# Side-chain chemistry at a minibinder's interface with a DUF1816 protein

An exposed β-strand poses two chemical problems for a binder. Its backbone amides and carbonyls need hydrogen-bond partners in the proper register, and the surrounding side chains, some greasy and some charged, need neighbours that compensate for the water they lose. The target here, a DUF1816 domain-containing protein from Cyanophyceae, presents such a strand beside a helix.

Target sequence: MQQRPEDWWVEIMTTKPHCIYYFGPFLNREEAVIAYSGYVEDLNDEGAQGIVVVIKRCAPEGLTICDEDDDEKEIN

Starting design, a 72-residue minibinder: MTKAEFKVMLERYARKLSPEDREKLLSQYREAEAKTDSDEIGALVIDIWEKDGQTGYDVFFIPSGGRKRKKQ

Folding the sequences together gives this model.
Amino acid sequence: MQQRPEDWWVEIMTTKPHCIYYFGPFLNREEAVIAYSGYVEDLNDEGAQGIVVVIKRCAPEGLTICDEDDDEKEIN
Amino acid sequence: MTKAEFKVMLERYARKLSPEDREKLLSQYREAEAKTDSDEIGALVIDIWEKDGQTGYDVFFIPSGGRKRKKQ
């Protein structure tokens, strides 16, 4: 019925595989902070490397984004 | 992975931020790096919070394996 406009997400970036994952939404930052360790454990169990976790408010358009095939030469 | 490898990833993320936020993030990273003696790192955590219209960053490392067997 009522909406809570608070979209906390756990964004996890990995280098192997080269992907970005979004887990959420969470109603508040505390829920995301409690949840992220389980996601990290799952990725570690799969052998993922270079895990960077970002806990933030955002509105992701896709829940999994992998960018691994060719390097796009978009160097800033 | 090593701290140096995570630093590259952090710097790439920081390029997407405003110059002010980039410096906040890098400052927090340097503090976390100084506190962490291990170079066996499983994950880097960037915890972003907002208070009174200001954005803050907490940065810390998670060691590889997650934990030692110090449960007993």

All structures and outcomes described here are computed predictions, and none has been verified by measurement.

In the starting design, binder Leu44, Ile46 and Ile48 pair through their backbones with target Ile51, Val53 and Ile55. The binder's first helix lies over target Val52 and Val54, and its second strand reaches Tyr36 on the target helix. Each variant is made from the best design so far, called the template, and compared with it. Mutations carry forward only when a variant improves on the template.

## The first helix and its neighbours

The first variant combines M1Y and F6L. Binder Met1, in the N-terminal loop, touches target Gly50, while Phe6, in the first helix, rests on target Gly50 and Val52. The binder with these mutations is predicted to underperform the template by a wide margin. Tyr1 lies against target Gln49 and Gly50 and hydrogen-bonds to the backbone of target Ala48 and Gln49, while Leu6 reaches only Gly50. Elsewhere, binder Asp47 replaces Trp49 in packing against target Arg29. A rigid ring may fit poorly beside this target loop despite its hydrogen bonds, although neither mutation is tested alone.

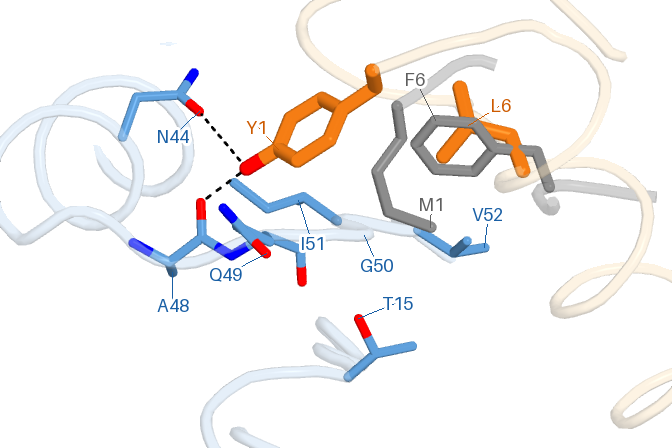
M1Y and F6L near target Gln49, Gly50 and Val52, with old side chains in gray, new ones in orange and target residues in blue. The close-ups each come from a single predicted structure, whose polar contacts are dashed; the description keeps to bonds found in a majority of the models.

F6S removes the same phenyl ring from target Gly50 and Val52, and I48E replaces a first-strand isoleucine that leans on target Val54. The variant's predicted affinity appears about the same as the template's. Ser6 makes no lasting contact, though binder Met1 now reaches target Ile51 and binder Met9 reaches target Met13. Glu48 keeps the backbone bond to target Ile55 and lies against target Lys56. The ring seems dispensable in this setting, perhaps because the flexible methionines make up for it.

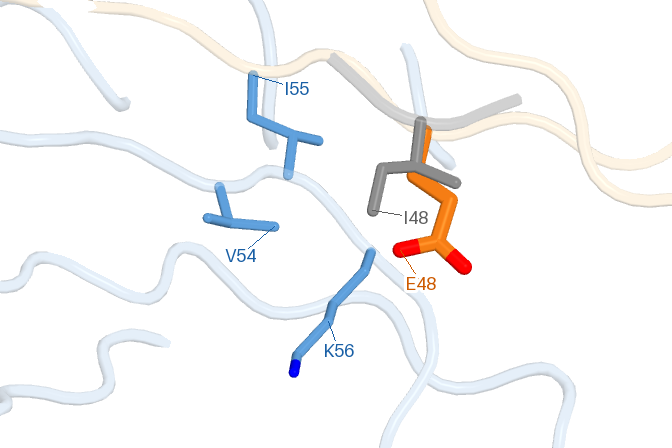
I48E beside target Val54, Ile55 and Lys56.

M9N and Y13R both alter the first helix, where Met9 touches target Thr15, Gly50 and Val52, and Tyr13 covers target Met13 and Val54. Assessed against the template, this variant's modelled binding is judged worse. Asn9 retains only Val52. Arg13 stays on Val54 and forms a salt bridge with target Glu11, but it also approaches the positive charge of target Lys56. Lost nonpolar cover and charge repulsion probably outweigh the new ion pair.

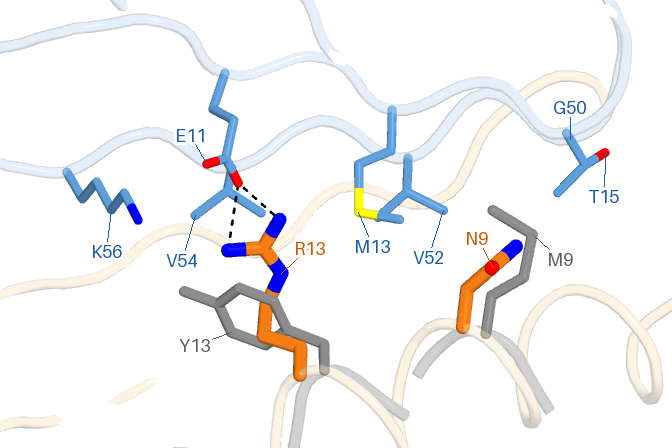
Y13R and M9N with target Glu11, Met13, Val52, Val54 and Lys56.

## The paired strand and the helix beside it

V45A and I48L fall on the binder's first strand, where Val45 sits against target Tyr36 and Val53, and Ile48 against target Val54. Swapping them in is expected to leave a weaker binder. Ala45 still meets Tyr36 but falls short of Val53, and Leu48 keeps its backbone bond while trading Val54 for target Lys56. Both mutations remove β-branching, which favors an extended backbone, so a less stable strand may add to the cost of thinner packing.

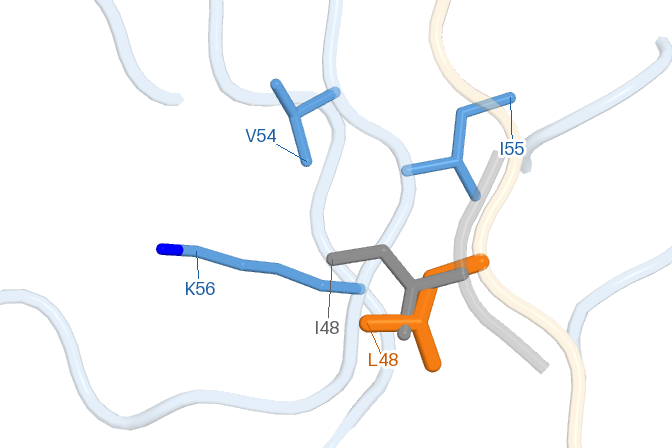
I48L alongside target Val54, Ile55 and Lys56.

F6Y adds a hydroxyl to the ring over target Gly50 and Val52, and comes with I48E at the position that touches target Val54. Once these mutations are made, the binder is predicted to hold the target much as before. Tyr6 keeps the ring's contacts, touches target Ile51 and hydrogen-bonds to its backbone, while Glu48 again lies along target Lys56. The added bond may only repay the cost of taking the hydroxyl out of water.

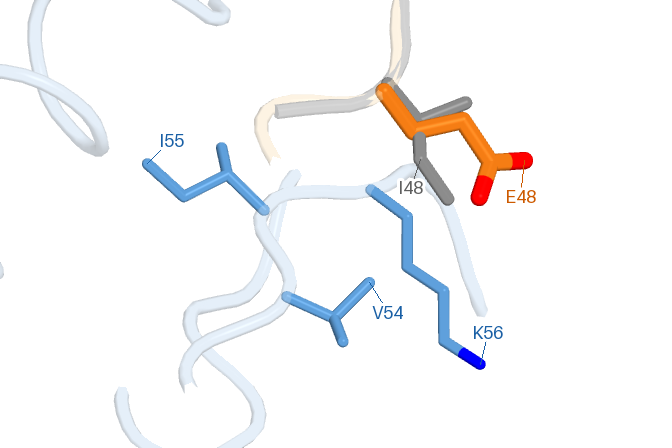
I48E next to the target strand from Val54 to Lys56.

V45W enlarges the binder residue on target Tyr36 and Val53, and W49Y shrinks the ring that rests on target Arg29. The computed affinity of this variant, set against the template, comes out behind. Trp45 spreads across target Val33, Tyr36, Val53 and Ile55, and binder Met9 gains target Met13, but Tyr49 only grazes target Trp8 and Arg29. The indole may crowd the space between the target's helix and strand, or the loosened contact with Arg29 may cost more than Trp45 gains.

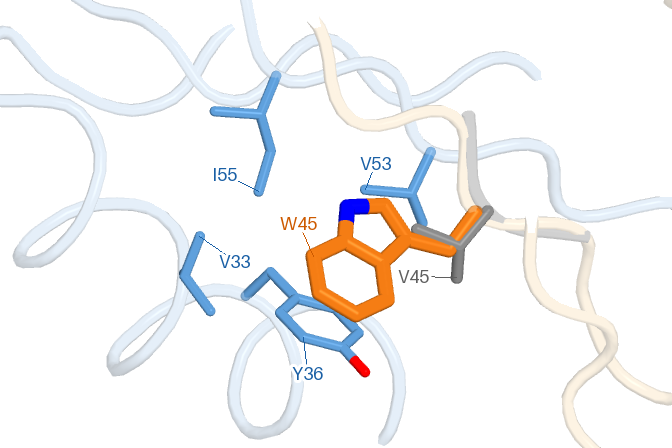
V45W among target Val33, Tyr36, Val53 and Ile55.

F6H and M9V change helix residues that share target Gly50 and Val52, with Met9 also reaching target Thr15. The binder carrying both is predicted to underperform the template. His6 stays on Gly50 and hydrogen-bonds to the backbone of target Ile51 but loses Val52, while Val9 touches Val52 alone. Because serine was tolerated at position 6, shortening Met9 is the likelier cause, in keeping with the Asn9 variant.

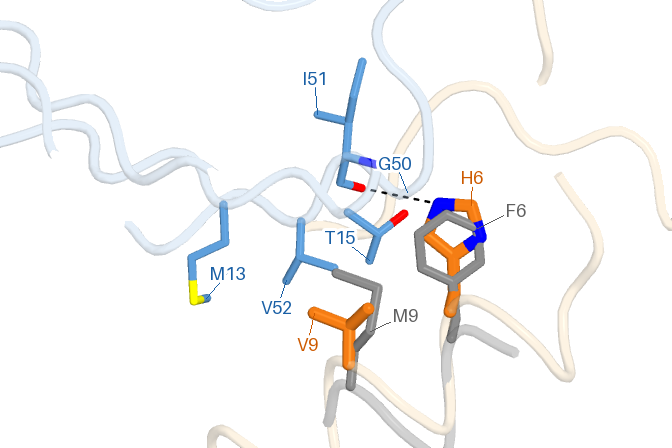
M9V and F6H near target Thr15, Gly50, Ile51 and Val52.

## The ends of the paired strand

A43T enlarges a small first-strand residue that sits on target Ile51, and I48L again replaces the isoleucine on target Val54. Compared with the template's, this variant's predicted affinity appears far lower. No reliable arrangement of the complex emerges, so contacts cannot explain the result. One possibility is that the strands come too close at binder position 43 to admit a branched side chain.

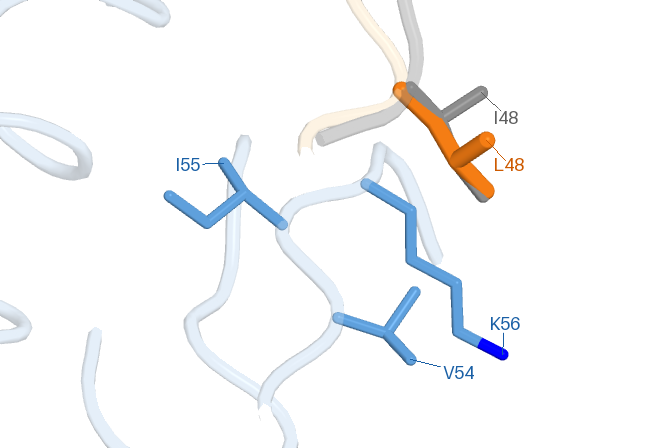
I48L with target Val54, Ile55 and Lys56.

M1Y and A43K replace the binder methionine on target Gly50 and the alanine on target Ile51. Weighed against the template, the variant's computed binding is judged far worse. Its position on the target is again too uncertain to yield contacts. Tyr1 and a larger residue at position 43 have each appeared in an earlier large loss, so either could be responsible.

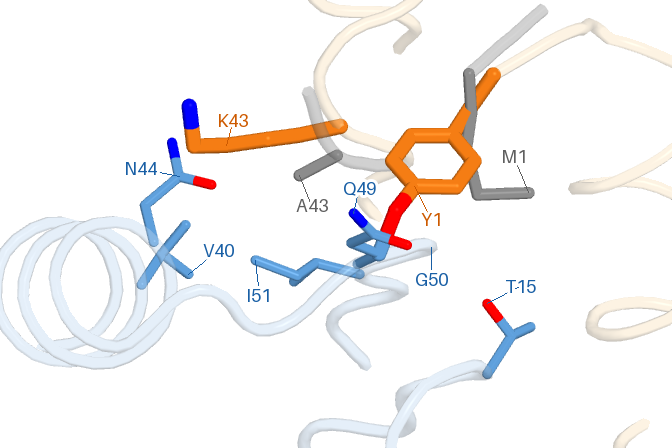
M1Y and A43K with target Val40, Asn44, Gly50 and Ile51.

G42K and I48V lie toward opposite ends of the first strand. Gly42 only brushes target Asn44 and Ile51, while Ile48 contacts target Val54. Swapping in this pair is expected to make a stronger binder, and the variant becomes the template. Lys42 forms a salt bridge with target Glu41 and lies against Asn44. Val48 keeps the backbone bond to target Ile55 and nestles against that residue and target Lys56. The lysine plausibly adds a hold on the target helix while valine preserves β-branching, but their contributions cannot be separated.

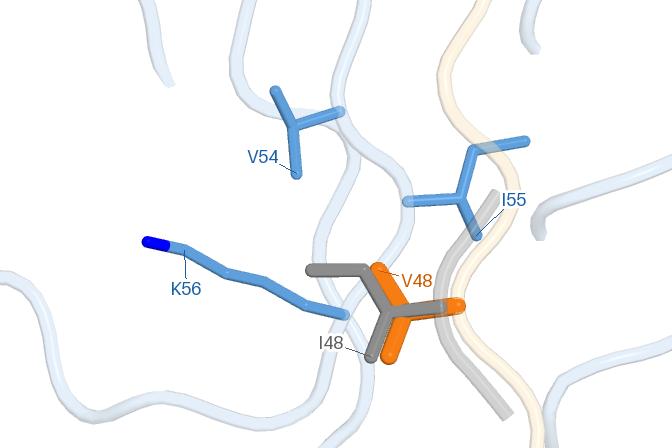
I48V beside target Val54, Ile55 and Lys56.

On the template carrying Lys42 and Val48, I46A trims the central strand residue that covers target Val54, and E50S removes the acid paired with target Arg57. Once both are in place, the binder is predicted to hold the target far more loosely. Ala46 retains the backbone bonds to target Val53 and Ile55 but loses Val54, Ser50 finds no steady partner, and the binder shifts on the target. Backbone pairing apparently needs side-chain support, whether from the nonpolar contact, the salt bridge or both.

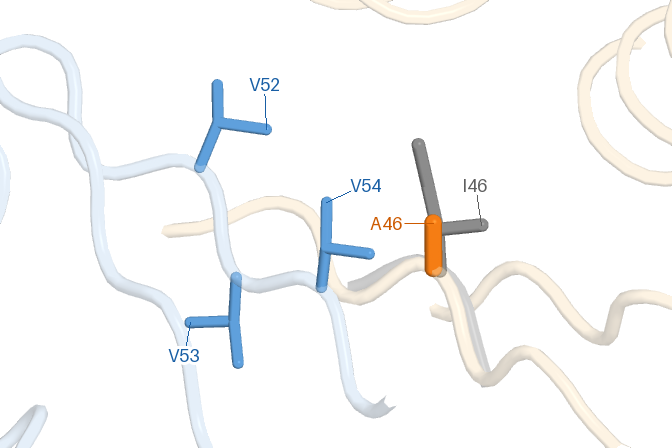
I46A opposite target Val52, Val53 and Val54.

## The second strand, the tail and the helices

F60W enlarges the second-strand ring that meets target Tyr36, and K68A shortens a residue in the binder's tail that has no stable contact. This variant's predicted affinity comes out ahead of the template's, and both mutations carry forward. Trp60 remains against Tyr36 and adds a hydrogen bond to it. Ala68 settles on target Ser37 and Val40 with a backbone hydrogen bond to target Glu41, and binder Arg69 gains a backbone hydrogen bond to Tyr36. The indole offers a donor that phenylalanine lacks, and alanine may let the tail lie closer to the helix; either could account for the gain.

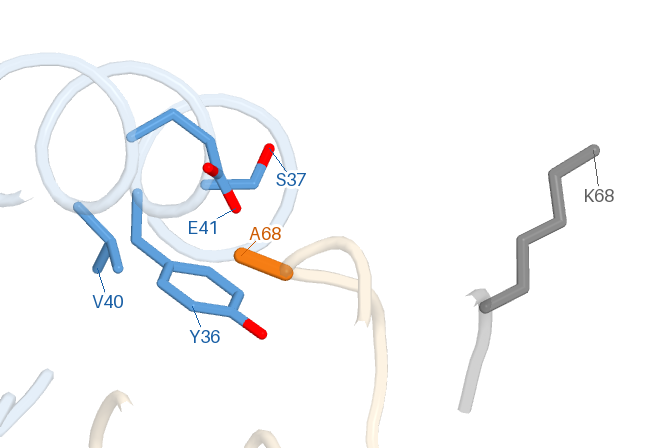
K68A near target Tyr36, Ser37, Val40 and Glu41, with the old binder laid onto the new pose.

F6V shrinks the helix residue that, in this template, touches target Gly50, Ile51 and Val52, while E50W replaces the partner of target Arg57. The binder with these mutations is modelled as underperforming the template. Neither Val6 nor Trp50 stays in contact with the target. Given the earlier tolerance of Ser6, the broken salt bridge is the more plausible cause, although the missing ring may contribute.

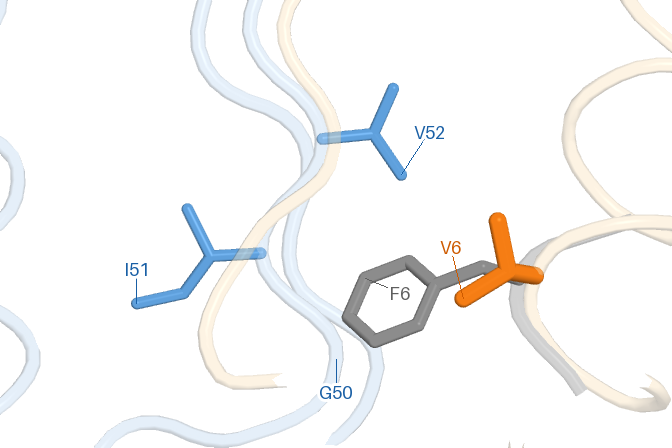
F6V near target Gly50, Ile51 and Val52.

R12A and E31R alter the binder's first and second helices, at positions with no persistent target contact. The variant's computed affinity seems about the same as the template's. Ala12 and Arg31 do not engage the target either, which suggests that these charges matter little to the interface.

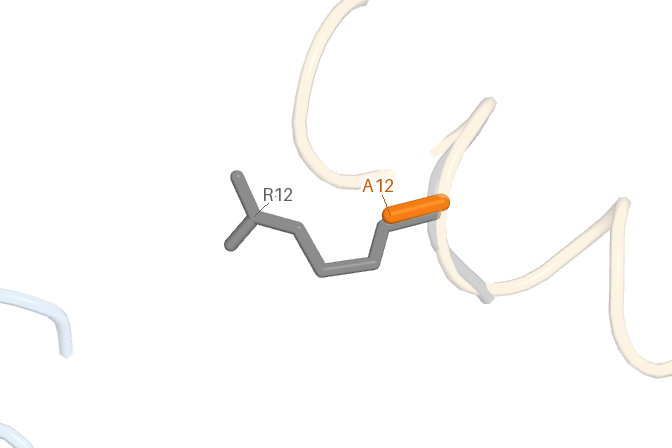
R12A on the binder, with no target residue close enough to be drawn.

M1T changes the binder residue on target Gly50, and W60A removes the indole that lies against target Tyr36 and hydrogen-bonds to it. Compared with the template, predicted binding is judged worse. Thr1 keeps Gly50 and bonds to its backbone, whereas Ala60 no longer engages the target. Binder Lys42 picks up target Val40, but packing is lost between binder Asp47 and target Arg29, and between binder Val48 and target Ile55. Losing the ring at Tyr36 is the likeliest cost.

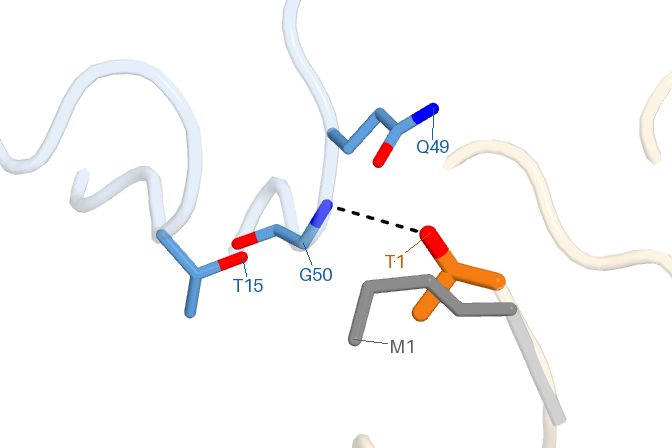
M1T beside target Thr15, Gln49 and Gly50.

## The target strand and its margins

F6Y returns at the ring over target Gly50, Ile51 and Val52, now with K70P, which replaces a tail lysine resting on target Val33. Swapping these in is expected to leave an about equally good binder. Tyr6 keeps its neighbours and again bonds to the Ile51 backbone. Pro70 only skims target Val33 and Tyr36, and binder Asp47 loses its packing against target Arg29. These changes may be minor, or may offset one another.

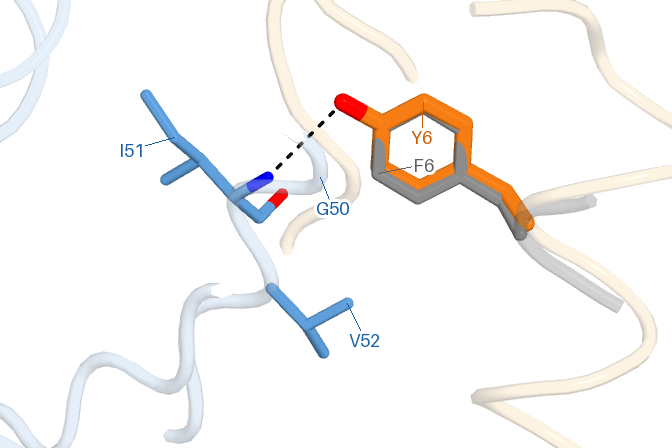
F6Y with target Gly50, Ile51 and Val52.

Another variant pairs F6Y, on that same target patch, with R12A, at a helix position that does not engage the target. With both in place, the binder is predicted to bind as before. Tyr6 makes its hydrogen bond to target Ile51, and Ala12 remains uninvolved. This comes close to a test of the hydroxyl alone and suggests that it brings no net benefit.

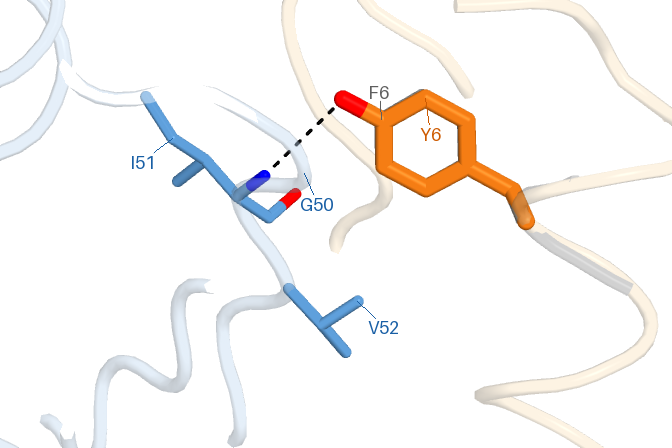
F6Y beside the target segment from Gly50 to Val52.

M1P replaces the methionine on target Gly50, together with F6Y at the adjacent ring on target Gly50, Ile51 and Val52. The modelled affinity, set against the template, comes out roughly even. Pro1 makes only glancing contact with Gly50, and Tyr6 repeats its bond to Ile51. Close packing by Met1 thus seems unnecessary, and the losses with Tyr1 may reflect its bulk or the accompanying mutations.

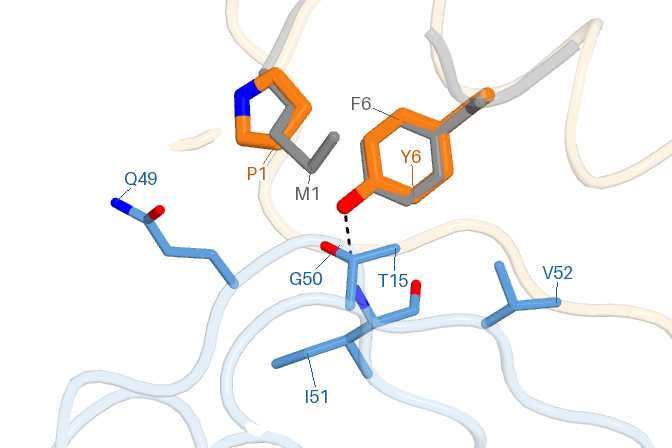
F6Y and M1P near target Gln49, Gly50, Ile51 and Val52.

K42Y replaces the lysine that pairs with target Glu41 and touches target Asn44, while I46T puts a hydroxyl into the strand position covering target Val54. The binder with both is predicted to fall far short of the template. It cannot be placed on the target with confidence, so its contacts are unknown. On chemical grounds, tyrosine cannot keep the salt bridge, and threonine, though β-branched, is probably a poor partner for a nonpolar valine.

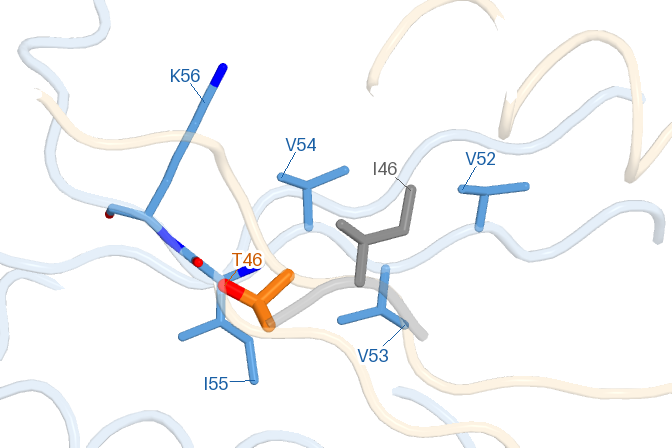
I46T near target Val52 through Lys56, with the variant laid onto the earlier design's pose.

## The whole interface

The best design carries G42K, I48V, F60W and K68A. It is predicted to bind far better than the starting design, and its interface is modelled with confidence.

Final sequence: MTKAEFKVMLERYARKLSPEDREKLLSQYREAEAKTDSDEIKALVIDVWEKDGQTGYDVWFIPSGGRARKKQ

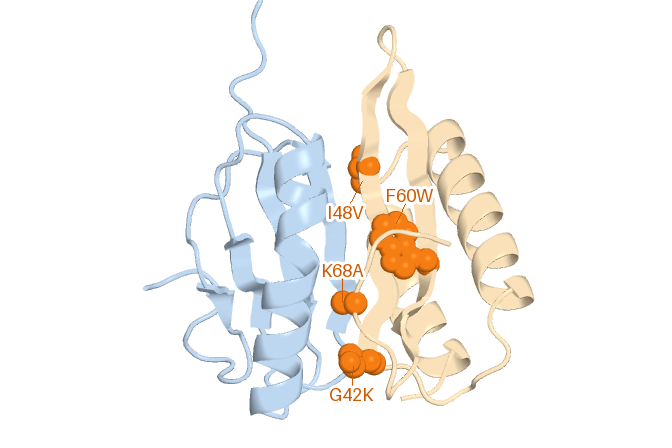
The final complex, with the target in pale blue, the binder in pale orange and the side chains that differ from the start as orange spheres.

The predictions favor a binder strand whose positions 44, 46 and 48 pair with the backbone of target Ile51, Val53 and Ile55. Since mutations were made in pairs, individual side-chain preferences remain inferences. Along that strand, they point to a small residue at 43 and medium-sized, β-branched nonpolar residues at 45 and 46. Position 48 accepts valine, isoleucine or glutamate, whereas leucine appears only in variants predicted to be weaker. Complementary charges flank this core, with binder Lys42, Asp47 and Glu50 facing target Glu41, Arg29 and Arg57, respectively.

Around the strand, the predictions favor a long nonpolar side chain at binder position 9 and an aromatic one at 13, covering target Val52 and Val54. Against the target helix, they favor tryptophan at 60 together with a small residue at 68. Binder positions 6, 12, 31 and 70 appear more permissive. The changes to avoid are a bulky ring at 1, enlargement at 43, a marked size change at 45, a small or polar residue at 9 or 46, a positive charge at 13 near target Lys56, and removal of the flanking salt bridges or the ring at 60. An extra hydrogen bond to the target backbone around Gly50 shows no sign of improving predicted binding.